Side-chain changes in a minibinder against a GP-PDE domain-containing protein

The target was a GP-PDE domain-containing protein from Oceanospirillaceae.

Target sequence: MTDTPLADRLVAHRGYAARYPENTLLAVREALNAGAQFVEVDIQLSADHVVVVFHDDDTQRLCGQDGAVQALQRADLAALSCHYPSRFGENYRGETLATLAGLRLLMQQFPDVVFFIELKRGSIELFGRRAFLQAAASGLAAVRDQVVLISYDRPILQQAAELGWRIGAVQDHWPEADDQVLQQLKPEFLFLDVKALPAGPLAWQGVRLAVFEVADADQAQALMYRGVELVETFEIGEMRYALTCRQEALDAQ

Starting binder sequence: MEDKYEYESEAVKGMTKEERKEYWKRLFEEEMKALPREFKHVEERIAEEAKEKPDGKEWLKAYKEFEESFPKLAIELAKEYLAKIE

A model of the two together, with the target as the first chain:
């Protein structure tokens, strides 16, 4: 939209999830290595209140084993192989679930990259907002300048904002013009499902728009021209390459 | 004496002082054991990248920076965990 290159307006959704098991340190490191300027990950809470980087409430899809993340101790979660076997077979067997300590180490090596950290509703429901936010804030304090906390849950975002965190709201539908909860919350970012966007130009009260899930570079570029600032994709490497090529063609004209 | 953690963490709510010390100590020890495993495939990727380099200087730099980050993180985590038990 501005002078920012098109390829720098992408968010690596759960890291480089198209090629590596989502939300792992491997997927995050490979997204950073591919040049991502924005990375998104999901966090949950273990039974003993340790923040782990993981999308689902249960462990079946990503680890091939029955279980609930919130019902397992951190030590039990650390023993799981979270290699996403239905997608990647045995290629990444032994990849373990990450904690905020590991994520923080990677973040500190790329200090200009912004991380969107999503607090998942399953852990909010089971542990409460105060417990989850305290654990997340504690683990992210050292990298606070790189973090935007995001969630579907408006009250946890209000609590995060009161503690001085940058926040983004996630929702599936376009907001009403007079959505007073969103107006009072004043999130820096609004994350929206690409499938639920209205026609025409996209703007809502000056908020920075991010749209998920997009894997088509032409679609991403069209959304950016309509007013979307950031496009979230599982395919960060492929999308960066395609948009870089488009940007070079534009600059040559 | 030290008021930085005056408000009770929900993780340790209802625990005695000794139970809180053991809880934080356990979490710290578990994290130190887990970190190398969390990075296992990352380290393998760095090593494979190094085999593709003609003179190895970029690999040595990347590997040294990565390895030097572990002791620094460990010290920072130790200080943070100690602050929670004081």
């Amino acid at each position: 939209m501005t002078d920012t290159p098109l390829a720098d307006r992408l968010v690596a959704h759960r890291g480089y999830a198209a090629r590596y098991p989502e939300n792992t340190l491997l997927a995050v490191r490979e997204a950073l290595n591919a040049g991502a300027q924005f990375v998104e990950v999901d966090i949950q809470l273990s039974a003993d209140h340790v923040v782990v980087v993981f999308h689902d409430d249960d462990t079946q899809r990503l680890c091939g084993q029955d279980g609930a993340v919130q019902a397992l101790q951190r030590a039990d979660l650390a023993a799981l192989s979270c290699h996403y076997p239905s997608r990647f077979g045995e290629n990444y067997r032994g990849e373990t679930l990450a904690t905020l300590a590991g994520l923080r180490l990677l973040m500190q090596q790329f200090p200009d990259v912004v991380f969107f950290i999503e607090l998942k509703r399953g852990s909010i429901e089971l542990f409460g907002r105060r417990a989850f936010l305290q654990a997340a804030a504690s683990g992210l304090a050292a990298v606070r300048d790189q973090v935007v906390l995001i969630s579907y849950d408006r009250p946890i975002l209000q609590q995060a904002a009161e503690l001085g965190w940058r926040i983004g709201a996630v929702q599936d539908h376009w907001p009403e013009a007079d959505d007073q909860v969103l107006q009072q919350l004043k999130p820096e970012f609004l994350f929206l499902d690409v499938k639920a966007l209205p026609a025409g130009p996209l703007a809502w009260q000056g908020v920075r728009l991010a749209v998920f899930e997009v894997a088509d570079a032409d679609q991403a570029q069209a959304l950016m021209y309509r007013g979307v600032e950031l496009v979230e994709t599982f395919e960060i490497g492929e999308m960066r390459y395609a948009l870089t090529c488009r940007q070079e063609a534009l600059d040559a004209q | 004496m030290e008021d930085k953690y005056e408000y009770e963490s929900e993780a340790v709510k209802g625990m005695t002082k000794e139970e809180r010390k053991e809880y934080w100590k356990r979490l710290f020890e578990e994290e130190m054991k887990a970190l190398p495993r969390e990075f296992k495939h990352v380290e393998e990727r760095i090593a494979e990248e190094a085999k593709e380099k003609p003179d190895g200087k970029e690999w040595l730099k990347a590997y040294k920076e990565f390895e030097e980050s572990f002791p620094k993180l460990a010290i920072e985590l130790a200080k943070e965990y100690l602050a929670k038990i004081e």

Every structure and outcome here was predicted by computer, and nothing was measured in a laboratory.

The first step, S9F with H41R, was predicted to improve binding. Binder loop residue S9 had only grazed target Q134, whereas the larger phenylalanine lay against Q134 and S138. In the binder's first helix, R41 gave up histidine's contacts with target L26 and Y92 and hydrogen-bonded to T96 and the G94 backbone instead of E95. Either change may have helped, and both entered the parent, the best design so far.

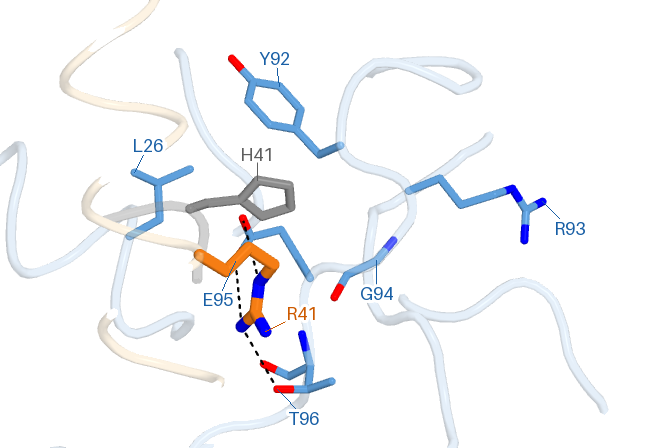
H41R near target L26, Y92, G94, E95 and T96, with the old side chain gray, the new one orange and target residues blue. The close-ups each come from a single predicted structure, whose polar contacts are dashed; a bond that most other predictions lack is treated as absent in the text.

L27S with E38H ranked far worse than this parent and was dropped. No reliable complex emerged, but the parent's first helix suggested two costs: serine removed the hydrophobic cover over target V50, and the mostly neutral histidine was a poor substitute in a salt bridge to target R74.

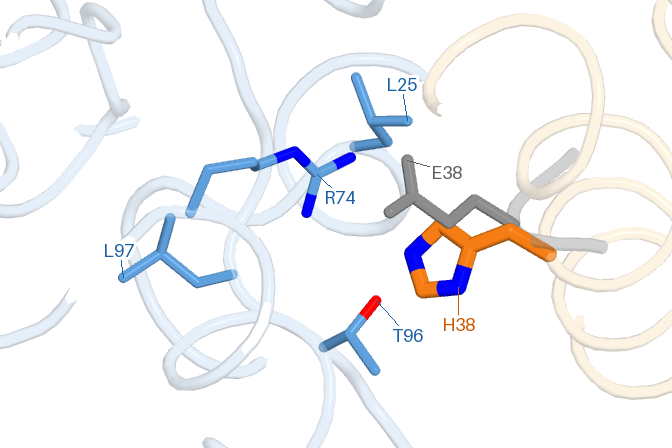
E38H overlaid on the parent's pose, near target L25, R74 and T96.

Predicted binding was far weaker with L73A and L77V in the second helix. Binder L73 had rested on target L105, while L77 only brushed A101 and R104. Shorter side chains may have left this patch loosely covered, although the variant could not be placed with confidence.

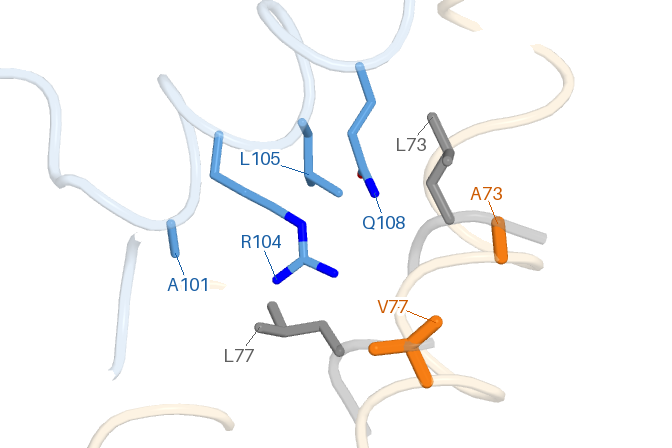
L73A and L77V overlaid on the parent's pose, near target A101, R104 and L105.

The next step, R26Y with E31Q in the first helix, underperformed badly in silico. Binder R26 had paired with target D48, and binder E31 with target R74. The binding geometry became uncertain, plausibly because neutral replacements could sustain neither salt bridge.

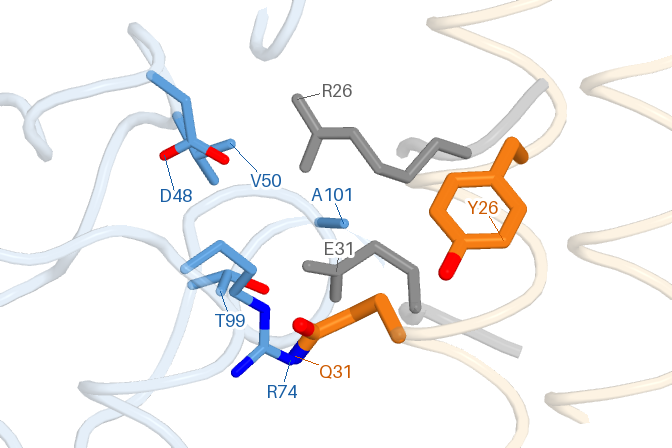
R26Y and E31Q overlaid on the parent's pose, near target D48, R74 and T99.

Y7L with E38G was expected to hurt greatly and gave no dependable pose. Binder loop residue Y7 had scarcely reached target Q134, so suspicion fell more on glycine, which removed the E38 salt bridge to target R74 and tends to destabilize helices.

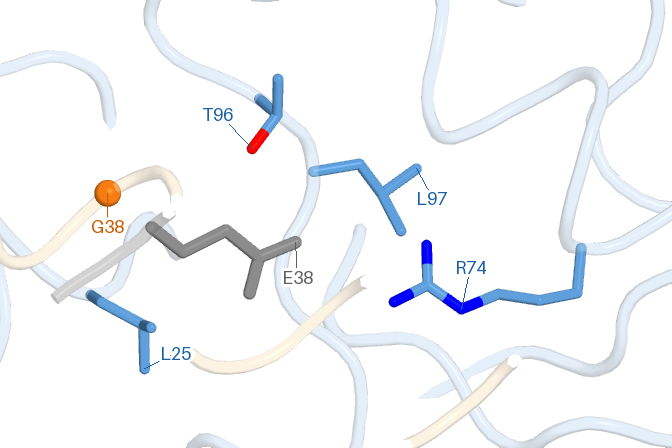
E38G overlaid on the parent's pose, near target L25, R74 and T96.

Together, A11V, A34F and E65K outperformed the parent in silico, and all were carried forward. In the first helix, A34 had hardly met target R74, whereas phenylalanine spread across R74, A75 and A78. Binder V11 kept the loop's contact with target H49, and position 65 had no stable partner before or after. The added aromatic packing was the likeliest explanation, though it was not tested alone.

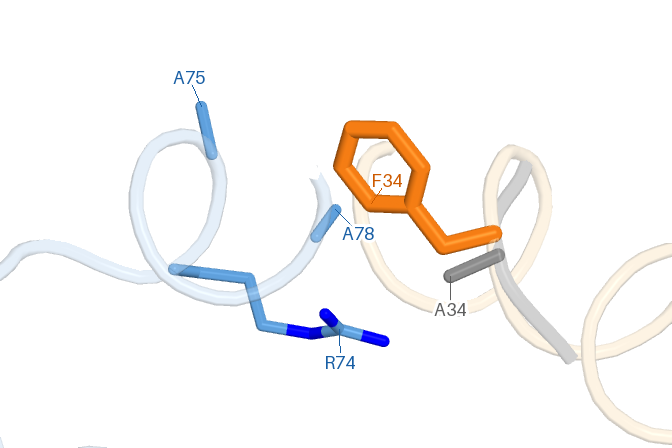
A34F beside target R74, A75 and A78.

Against the new parent, D3H, E30D and F34Y ranked far worse. Binder position 3 still had no steady partner, Y34 covered the same target residues as phenylalanine, and D30 stayed on target R74 while escaping the like charge of D48. Binder L27 and Y63 lost their packing on target V50 and R29, but contacts at the changed positions did not explain the decline.

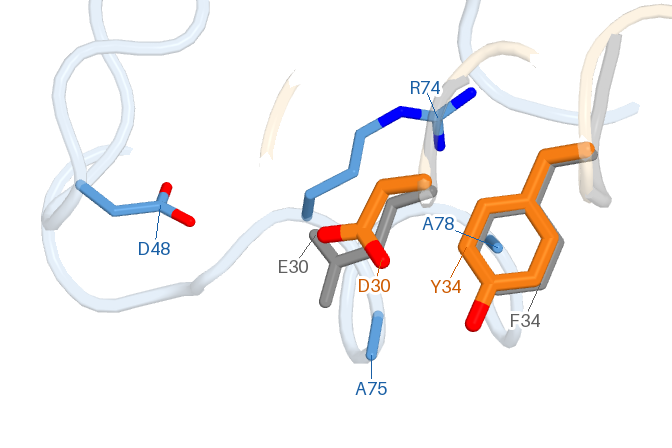
F34Y and E30D near target D48, R74, A75 and A78.

Y5R, Y23H and K53D were predicted to impair binding severely, leaving the binder's placement unresolved. Binder Y5 had no lasting contact, but Y23 in the first helix had hydrogen-bonded to the target D48 backbone, which histidine might not reach. Binder loop residue K53 had bonded to target Y20 and E30, where aspartate would probably turn a charge attraction into repulsion.

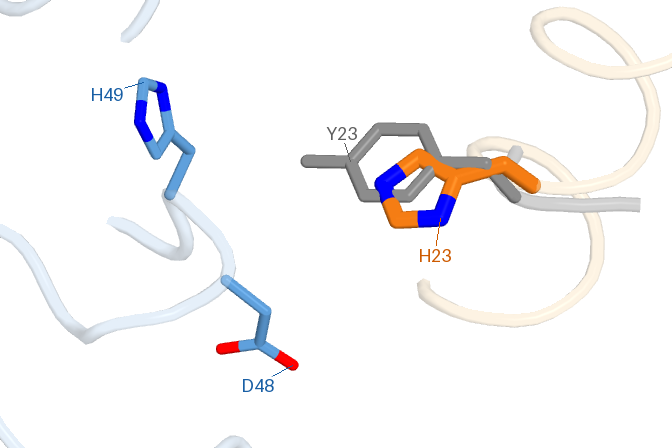
Y23H overlaid on the parent's pose, near target D48 and H49.

A step combining M1V, E10H and L77V also ranked far worse, without a trustworthy pose. Binder loop residue E10 had packed against target R130 and A131 and formed a salt bridge with R130 that histidine was unlikely to preserve. The valines may also have shortened the binder's reach from position 1 to target G164 and from position 77 to target L105.

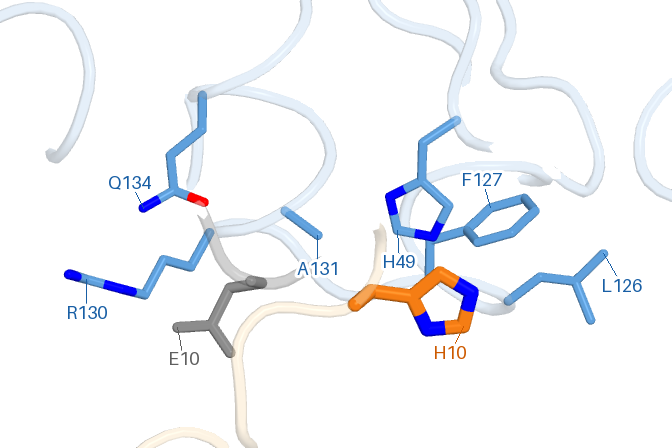
E10H overlaid on the parent's pose, near target H49, R130, A131 and Q134.

With E10H, F39T and R45V, predicted binding was much weaker and no clear arrangement emerged. Besides altering the loop's charge pair, this step shrank two well-connected side chains of the first helix. Binder F39 had nestled among target L25, G102, L105 and L106. Binder R45 had lain on target L26 and Y92, paired with E95 and hydrogen-bonded to the backbone of N91, Y92 and R93. Small branched residues could presumably fill neither role.

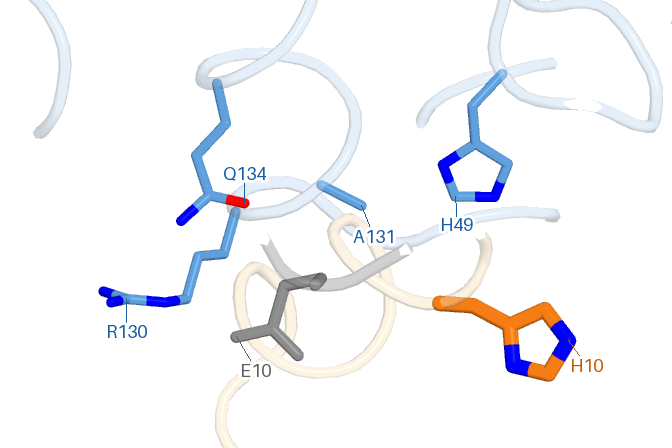
E10H overlaid on the parent's pose, beside target R130, A131 and Q134.

M1Y with V42E was expected to hurt substantially. Binder M1 had touched target G164, while V42 in the first helix had sat against target L25 and L26. The new pose was unreliable, but pressing a carboxylate against leucines was a likely penalty.

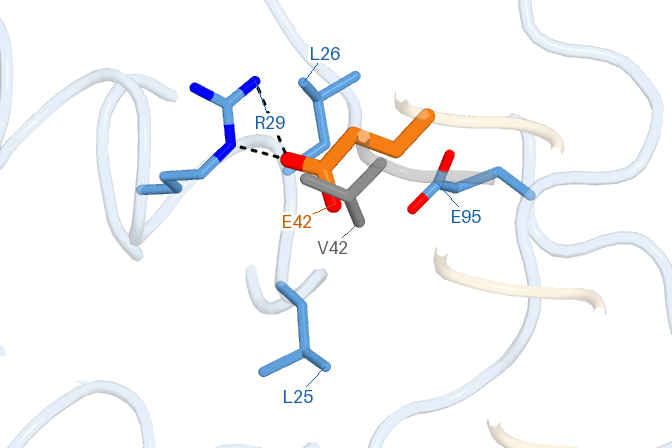
V42E near target L25, L26, R29 and E95.

L27R with K53N fell far below the parent in silico. Binder R27 kept the contact with target V50 and gained a salt bridge to D48, but binder R26 lost its own bridge to D48, and binder E31 lost its bonds to target R74 and T99. In the loop, N53 no longer held target Y20 or E30. One new charge pair apparently could not repay the disrupted network.

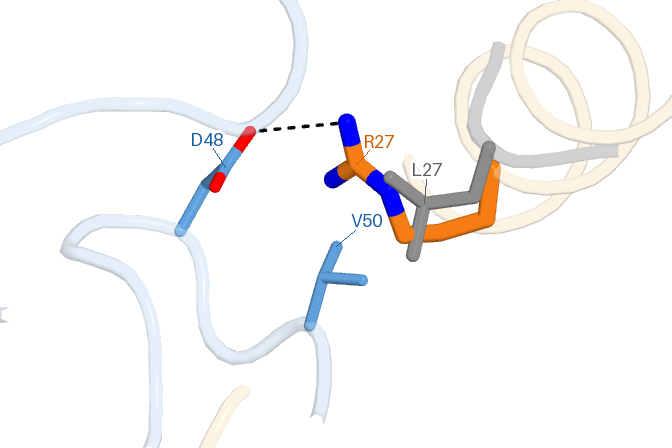
L27R beside target D48 and V50.

R45V and I46N, neighbors in the first helix, were predicted to impair binding sharply. Valine kept the packing on target L26 but lost arginine's links to N91, Y92, R93 and E95. Asparagine hydrogen-bonded to target R29, which isoleucine had only skimmed, but this seemed too little compensation.

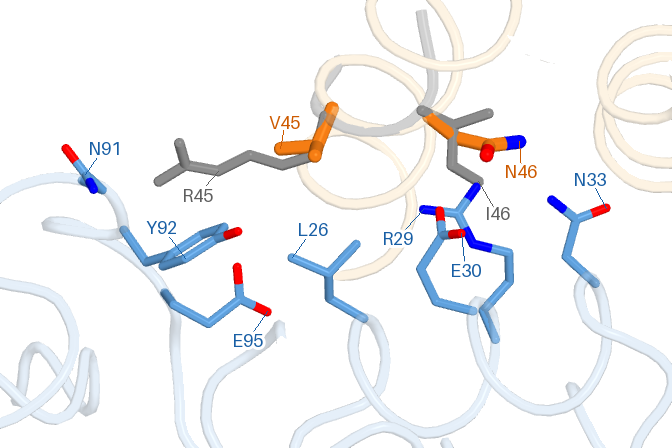
R45V and I46N near target L26, R29, N91, Y92 and E95.

V11I with V42L ranked worse than the parent. Binder I11 still lay on target H49, and L42 added target R29 to its contacts with L25 and L26. However, binder F39 lost target L106, and binder E30 and E31 lost packing on target R74 and A101. The extra bulk may have shifted the first helix.

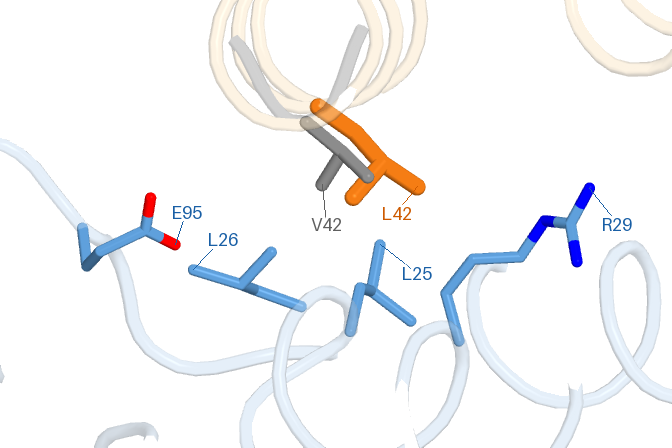
V42L beside target L25, L26 and R29.

M1R, F9Y and W59Q left predicted binding about unchanged, and the parent was retained. Binder R1 lost the contact with target G164, while Y9 kept the ring packing on target Q134 and S138. In the second helix, Q59 stayed against target N33 and added a hydrogen bond to its backbone. These positions appeared tolerant, although opposing effects could have canceled.

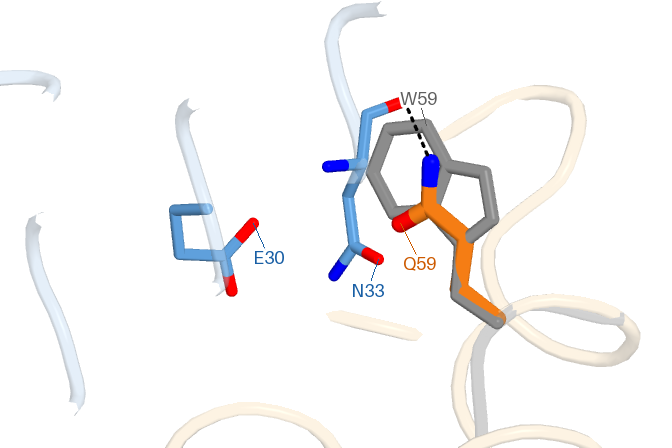
W59Q near target E30 and N33.

E49D, W59F and K84F underperformed heavily in silico, yielding no credible complex. E49 in the first helix had packed against and hydrogen-bonded to target Y20, perhaps beyond aspartate's reach. In the second helix, F84 could not reproduce lysine's hydrogen bond to target S138, and F59 offered target N33 a smaller, wholly nonpolar ring.

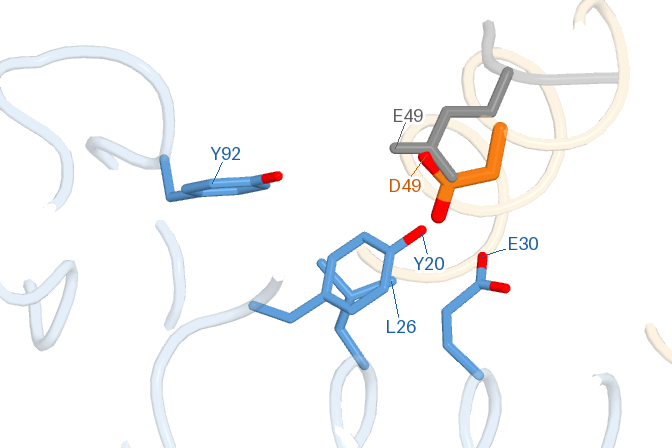
E49D overlaid on the parent's pose, near target Y20 and E30.

Predicted binding was far weaker after L27Y, R45Y and F66I, and the pose was again uncertain. Tyrosine may have crowded target V50 at binder position 27, and at position 45 it lacked the charge to pair with target E95. In the second helix, isoleucine replaced a ring that had covered target L105, L106 and Q109.

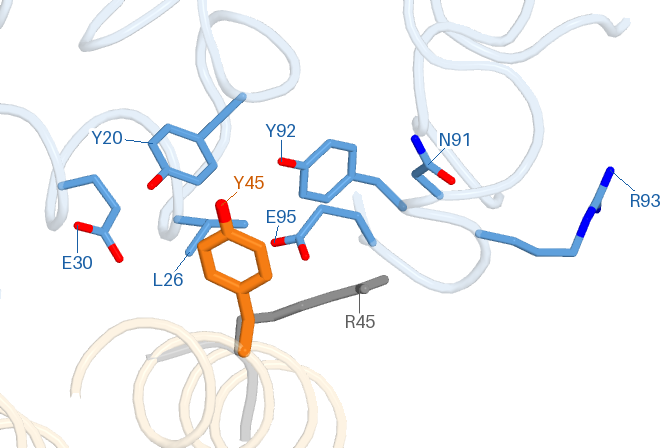
R45Y overlaid on the parent's pose, near target L26, N91, Y92, R93 and E95.

The best design carried S9F, A11V, A34F, H41R and E65K. It ranked far better than the start, and its interface was predicted with confidence.

Final binder sequence: MEDKYEYEFEVVKGMTKEERKEYWKRLFEEEMKFLPREFKRVEERIAEEAKEKPDGKEWLKAYKKFEESFPKLAIELAKEYLAKIE

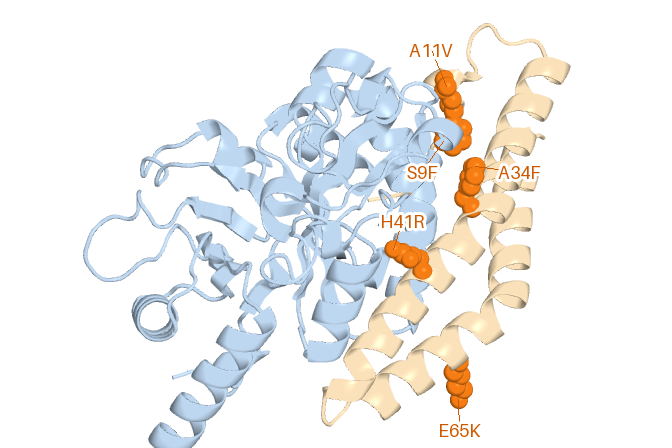
The final complex, with the target pale blue, the binder pale orange and side chains that differ from the start as orange spheres.

The predictions favored a hydrophobic center, with binder F39 and a compact V42 on the target patch around L25 and L26, and binder F39, F66, F70, L73 and L77 around target L105. They also favored leucine at binder position 27 against target V50, an aromatic ring at 9 against Q134 and S138, and phenylalanine at 34 across R74, A75 and A78.

Around this packing, they favored complementary charges: binder E10 for target R130, E31 and E38 for R74, R26 for D48, K53 for E30, and R45 for E95 and the neighboring backbone. Binder Y23, E49 and K84 supplied further hydrogen bonds. The changes to avoid were those that neutralized or reversed these charges, trimmed the hydrophobic side chains, or put charge or extra bulk at binder positions 27 and 42. Because every step combined changes, each preference for a single position remained an inference.